The target was a general secretion pathway GspH domain-containing protein from Oceanospirillaceae.

Target sequence: MSLVVMGILFTGGYTALRNYTPNEDVRLMAHQLQSSLLMTRSEAVKRNEDVFMIPSTEGYTGGWAISSNENRSFEDCIDSSPEDDCLYVFQNDRPVKLSGLSGDVKYNRQGRIPLTTSDIEIVICDKDESSYVTKRTIQVSSNGFPKIISEGNCEP

Starting minibinder: DISEEEFEEAAEDFKTTLKITKEMYKQLIKKNGSKKKEKEYFIEIIYDIFMFQLELIKELAEKNGNYEEAFEAIEETKELFLEIIEKI

Co-folded model of the target and the binder:
């Protein structure tokens, strides 16, 4: 095998993986967020109490924690000895960007988000907002069900 | 008009969401220690996801006016749900 053949195989494989991977990262993040919202909702109903999804200090792009204690921070739940009321922790290591959501998401014991105005809408794209990446939007209505909408592209 | 590719993508999305939910509940299991209650909660979550997926298939069928393909997709989704439940 010559050095030229090795270089061609490496370059071609890298380029294909680079373009495919951002779409997969966004898709997986959308499902991670949907599952996390469903867990938050289910735990609130099961426990007959409020349960919260709490973003990192970098917002939801950095990850989130699920806790029955509204005063927990994301950092409290990632410690080596996390508290009993830290139900789940997700730390994002994918190059994706989540926008449209700030602050905690609260599910009450009826499995609803007590909103004052409108539904929650979260847009998920790759960090570079590439035009070949399919945009994924999580839409949560007042009944608490998170829906994934896969329409449009991540153009800036 | 729902294509075969659209239904296959919905089925793949359903499997992806269930796989992620299962891994999330493994983390919760480590804290609570009760496997029986945990299976009950896991089944409840999977059921919610299954019903949500059926509503999405229904909305796509109503949008396109093709209920026969939607009915077939619902049946396939049901079979996937039963297979996953059996493995728990």

All structures and outcomes here were computed rather than measured, and each effect on binding reflects how a structure prediction model judged the interface.

Round one combined Lys31Arg and Lys37Asp in the binder. Lys31 had hydrogen-bonded to the backbone of target Glu83 and Cys86, while Lys37 had no steady partner. Computed binding went up sharply, and this became the working design. Arg31 bonded to the backbone of target Cys77 and rested against Leu87, whereas Asp37 made no lasting contact. Arginine's longer reach may have helped, though neither substitution was tested alone.

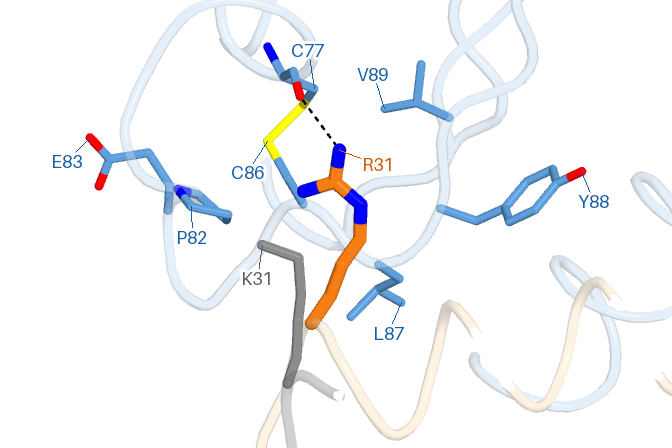
Lys31Arg near target Cys77, Glu83, Cys86 and Leu87, with the old side chain gray, the new one orange and target residues blue. Here and below, any dashes link polar atoms that lie close in one sampled model; the description keeps to bonds found in a majority of the models.

Round two tried Gln27Tyr with Arg31Phe. Binder Gln27 had lain against target Tyr88 and hydrogen-bonded to the backbone of Val89, and Arg31 had held target Cys77 and Leu87. The variant was predicted to bind far more weakly, with no reliable placement on the target. Both aromatic rings may have been poor replacements for flexible side chains that bonded to backbone.

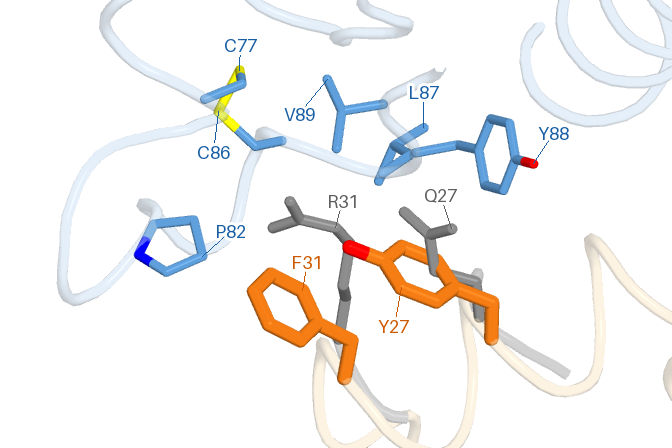
Arg31Phe and Gln27Tyr near target Cys77, Leu87, Tyr88 and Val89.

Round three paired Gln27Arg, at the contact with target Tyr88 and Val89, with Lys36Gln, where the lysine had no steady partner. These were expected to reduce affinity. Binder Arg27 lay against target Tyr88 and hydrogen-bonded to it, and Gln36 stayed free. The bond to Val89 was missing, a plausible cause of the decline.

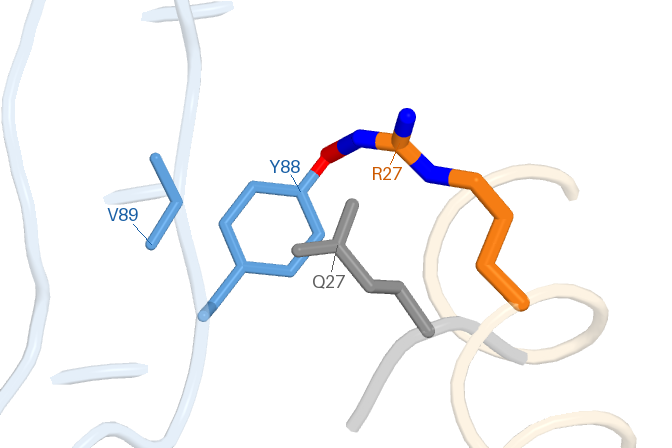
Gln27Arg beside target Tyr88 and Val89.

In round four, Glu12Gln accompanied Gln27Trp. Binder Glu12 had shared a backbone hydrogen bond with target Arg27, and Gln27 had engaged target Tyr88 and Val89. Computed binding fell steeply, leaving the docking uncertain. Tryptophan may have been too bulky for glutamine's place, but losing a negative charge near the target's arginine could also have mattered.

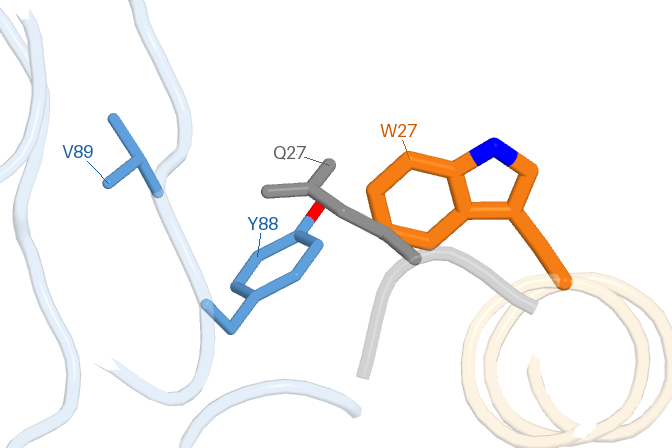
Gln27Trp, overlaid on the earlier pose, beside target Tyr88 and Val89.

Round five brought Gln27Asp and Glu44Tyr. The glutamine had touched target Tyr88 and Val89, and the glutamate had formed a salt bridge with target Lys46. The pair was predicted to be severely damaging, and no trustworthy complex emerged. Aspartate is shorter than glutamine and cannot donate a hydrogen bond, while tyrosine cannot form the salt bridge, so either could have been responsible.

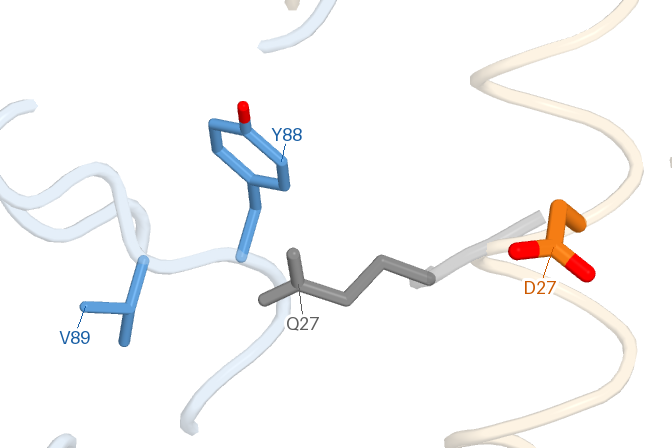
Gln27Asp, overlaid on the earlier pose, beside target Tyr88 and Val89.

Round six joined Glu9Pro to Gln27Ile. Binder Glu9 had only grazed target Arg136, and Gln27 had its contacts with target Tyr88 and Val89. A large reduction in affinity was expected, and the binder's position was unresolved. Proline could have disturbed the first helix, and isoleucine's side chain offered no hydrogen bond.

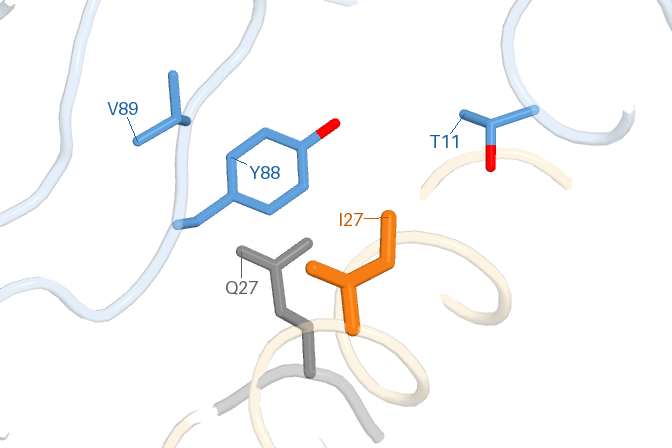
Gln27Ile with target Thr11, Tyr88 and Val89.

Round seven tested Gln27Leu alone, replacing the amide that met target Tyr88 and Val89. This variant was predicted to bind more weakly. Leucine kept the packing against Tyr88 but lost the bond to Val89, and extra contacts from binder Ile20 and Ile45 did not compensate. This was the clearest suggestion that the hydrogen bond itself mattered.

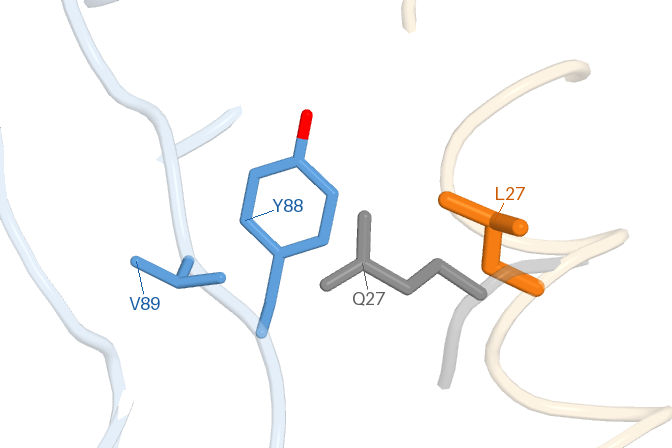
Gln27Leu beside target Tyr88 and Val89.

Round eight introduced Met24Phe and Glu44Arg. Binder Met24 had nestled among target Ser35, Ser36, Met39 and Tyr88, and Glu44 had paired with target Lys46. Computed binding dropped a long way, with no dependable arrangement of the chains. A rigid ring may not have fitted where methionine could bend, and arginine may have repelled the lysine, but the two effects could not be separated.

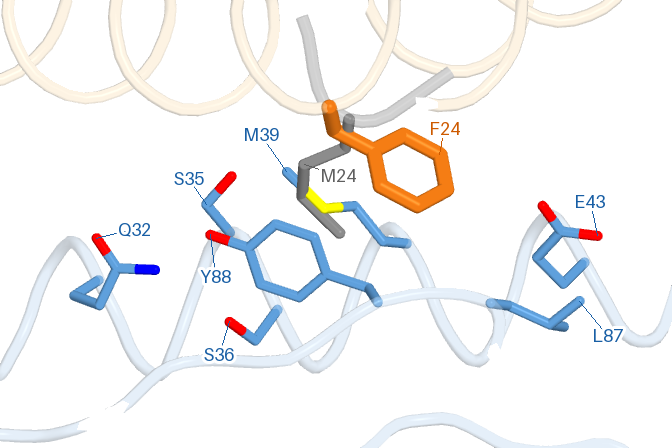
Met24Phe among target Ser35, Ser36, Met39 and Tyr88.

Round nine made the single substitution Tyr41Val in the binder's second helix, where tyrosine had leaned on target Lys46. It was expected to enhance affinity and entered the working design. Valine touched both target Glu43 and Lys46. Binder Glu40 also reached Lys46, and binder Glu38 gained a salt bridge with target Arg47, despite approaching the like-charged Glu43. The smaller side chain probably let this helix settle closer.

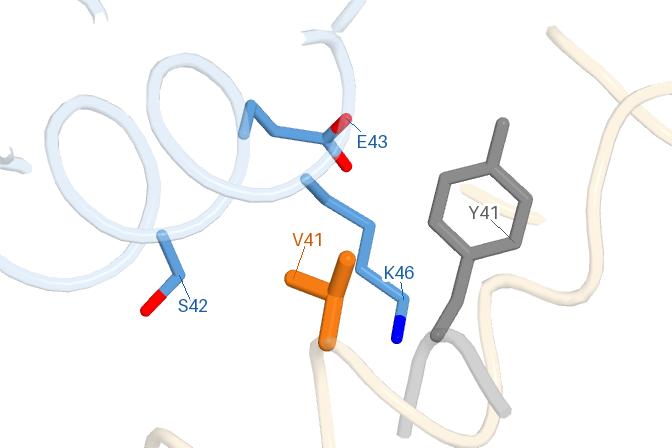
Tyr41Val beside target Ser42, Glu43 and Lys46.

Round ten tried Thr17Ala, removing a hydroxyl that had hydrogen-bonded to target His31. The change was predicted to be advantageous and was kept. Alanine simply packed against the histidine. Binder Ile20 gained contact with target Leu28, and binder Asp48 with target Phe145, although Glu40 let go of target Lys46. A snug fit here seemed to be worth more than the hydrogen bond.

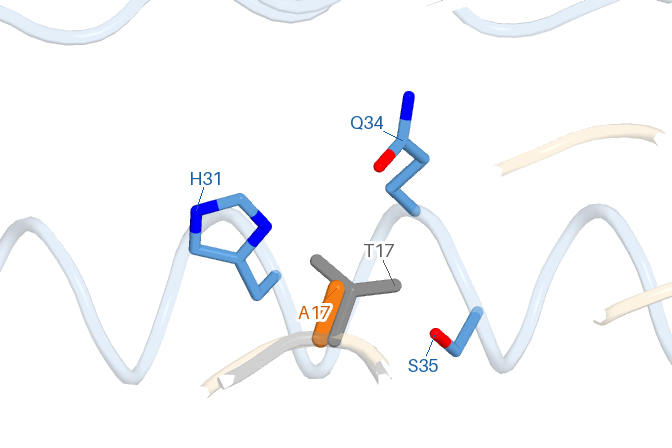
Thr17Ala beside target His31, Gln34 and Ser35.

Round eleven combined Thr16Ile and Leu28Ser. Binder Thr16 had touched target Arg27 and His31, hydrogen-bonding to the arginine, while binder Leu28 had rested on target Met39 and Leu87. Computed binding went up, and both were carried forward. Ile16 kept the packing, whereas Ser28 only brushed the target. Binder Glu9 and Glu12 gained contacts with target Arg27, but Glu59 lost its salt bridge to target Lys147. Isoleucine may have better suited the flat faces of arginine and histidine, though the gain belonged to the pair.

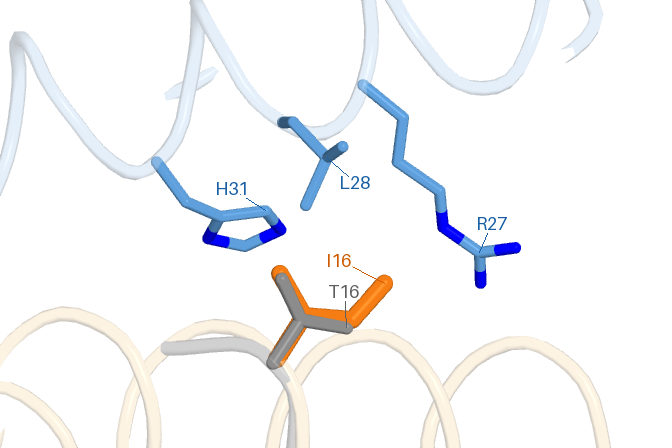
Thr16Ile beside target Arg27, Leu28 and His31.

Round twelve tested Ile45Val, shortening a binder side chain that sat against target Leu38 and Met39. It was predicted to be tolerated, with no clear gain, so the working design stood. Valine touched the same residues, suggesting that this hydrophobic patch did not need the extra carbon.

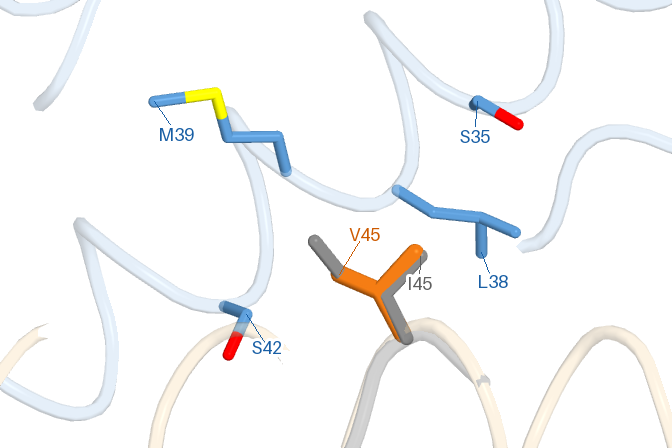
Ile45Val near target Ser35, Leu38, Met39 and Ser42.

Round thirteen paired Glu38Gln with Leu54Lys. Binder Glu38 had sat near the like-charged target Glu43, and Leu54 had no steady target contact. Computed binding hardly moved, and neither was adopted. Gln38 hydrogen-bonded to Glu43, while Lys54 stayed out of the interface. The contacts did not explain why easing the apparent repulsion brought no benefit.

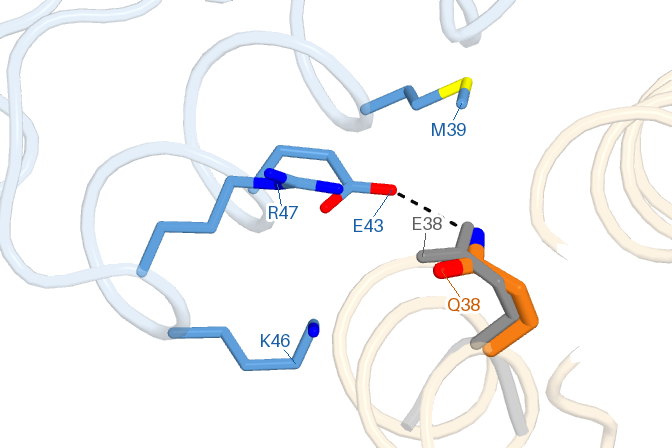
Glu38Gln near target Met39, Glu43, Lys46 and Arg47.

Round fourteen brought Glu9Ala and Glu40Ala. In the working design, these glutamates formed salt bridges with target Arg27 and Lys46, respectively. Expected affinity was essentially unchanged, and the glutamates stayed. Ala9 retained a backbone hydrogen bond with Arg27, and Ala40 scarcely reached Lys46. Both bridges appeared dispensable, perhaps because water competes well for charges at an interface's edge.

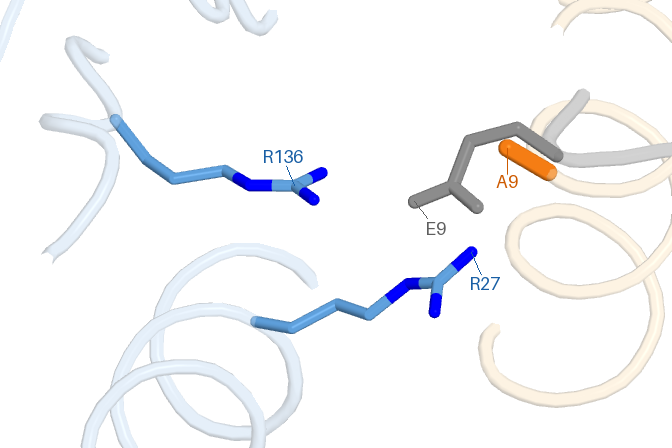
Glu9Ala near target Arg27 and Arg136.

Round fifteen combined Glu40Asp and Phe52Arg. Binder Glu40 had paired with target Lys46, and Phe52 had spread across target Gln34, Leu38, Phe145, Pro146 and Lys147. The variant was predicted to bind about as tightly and was not taken forward. Asp40 preserved the salt bridge, while Arg52 touched only Phe145. Binder Asp48 left target Leu38 and paired with target Arg41, which may have offset the lost packing.

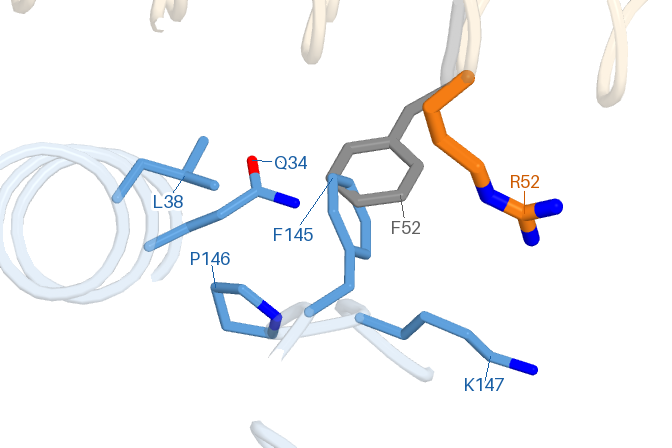
Phe52Arg near target Gln34, Leu38, Phe145, Pro146 and Lys147.

Round sixteen tried Asp13Gly. The aspartate had formed salt bridges with target Arg27 and Arg136 and hydrogen-bonded to His31. Computed binding stayed about level, and the working design was retained. Glycine made only faint contact with Arg27 and His31, and binder Glu9 also lost its hold on Arg27. Binder Glu59 regained target Lys147, but the contacts did not fully explain this tolerance.

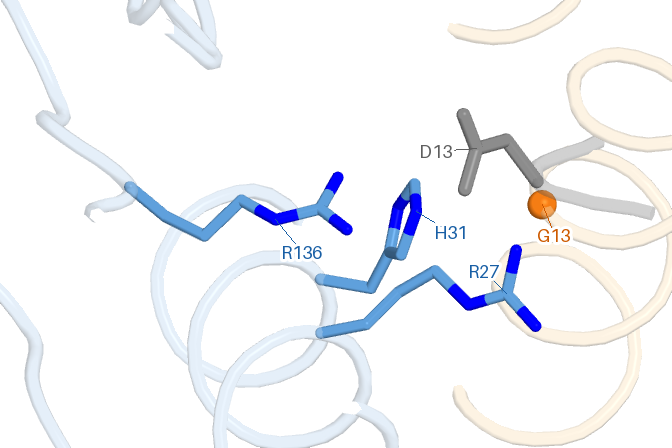
Asp13Gly near target Arg27, His31 and Arg136.

The best design overall was therefore the one from round eleven, carrying Thr16Ile, Thr17Ala, Leu28Ser, Lys31Arg, Lys37Asp and Tyr41Val. It had a confidently modelled interface and was predicted to bind far more tightly than the starting design.

Final sequence: DISEEEFEEAAEDFKIALKITKEMYKQSIKRNGSKKDEKEVFIEIIYDIFMFQLELIKELAEKNGNYEEAFEAIEETKELFLEIIEKI

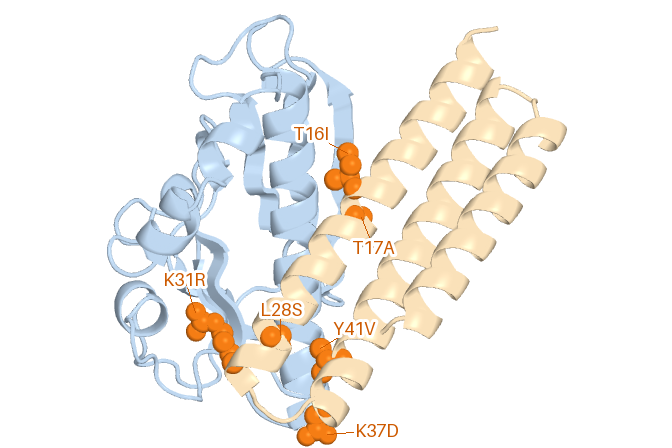
The final complex, with the target pale blue, the binder pale orange and the substituted side chains as orange spheres.

For this target, the predictions favored a first helix with side chains able to bond to the target's backbone: glutamine at 27 for Val89 and, less certainly, arginine at 31 for Cys77. They also favored nonpolar packing around target His31, from alanine at binder position 17 and probably isoleucine at 16, with Ile20 alongside and Met24 against target Met39 and Tyr88. On the second helix, they favored a compact valine at 41 facing target Glu43 and Lys46, and accepted either isoleucine or valine at 45 against target Leu38 and Met39.

The salt bridges from binder positions 9, 13 and 40 looked optional, and the broad packing of Phe52 looked replaceable. The main thing the predictions argued against was replacing binder Gln27, since every variant that did so was computed to bind more weakly. They also suggested avoiding proline at 9, aromatic rings at 24 or 31, and loss of the acid at 44, although each of those was tested only alongside another substitution.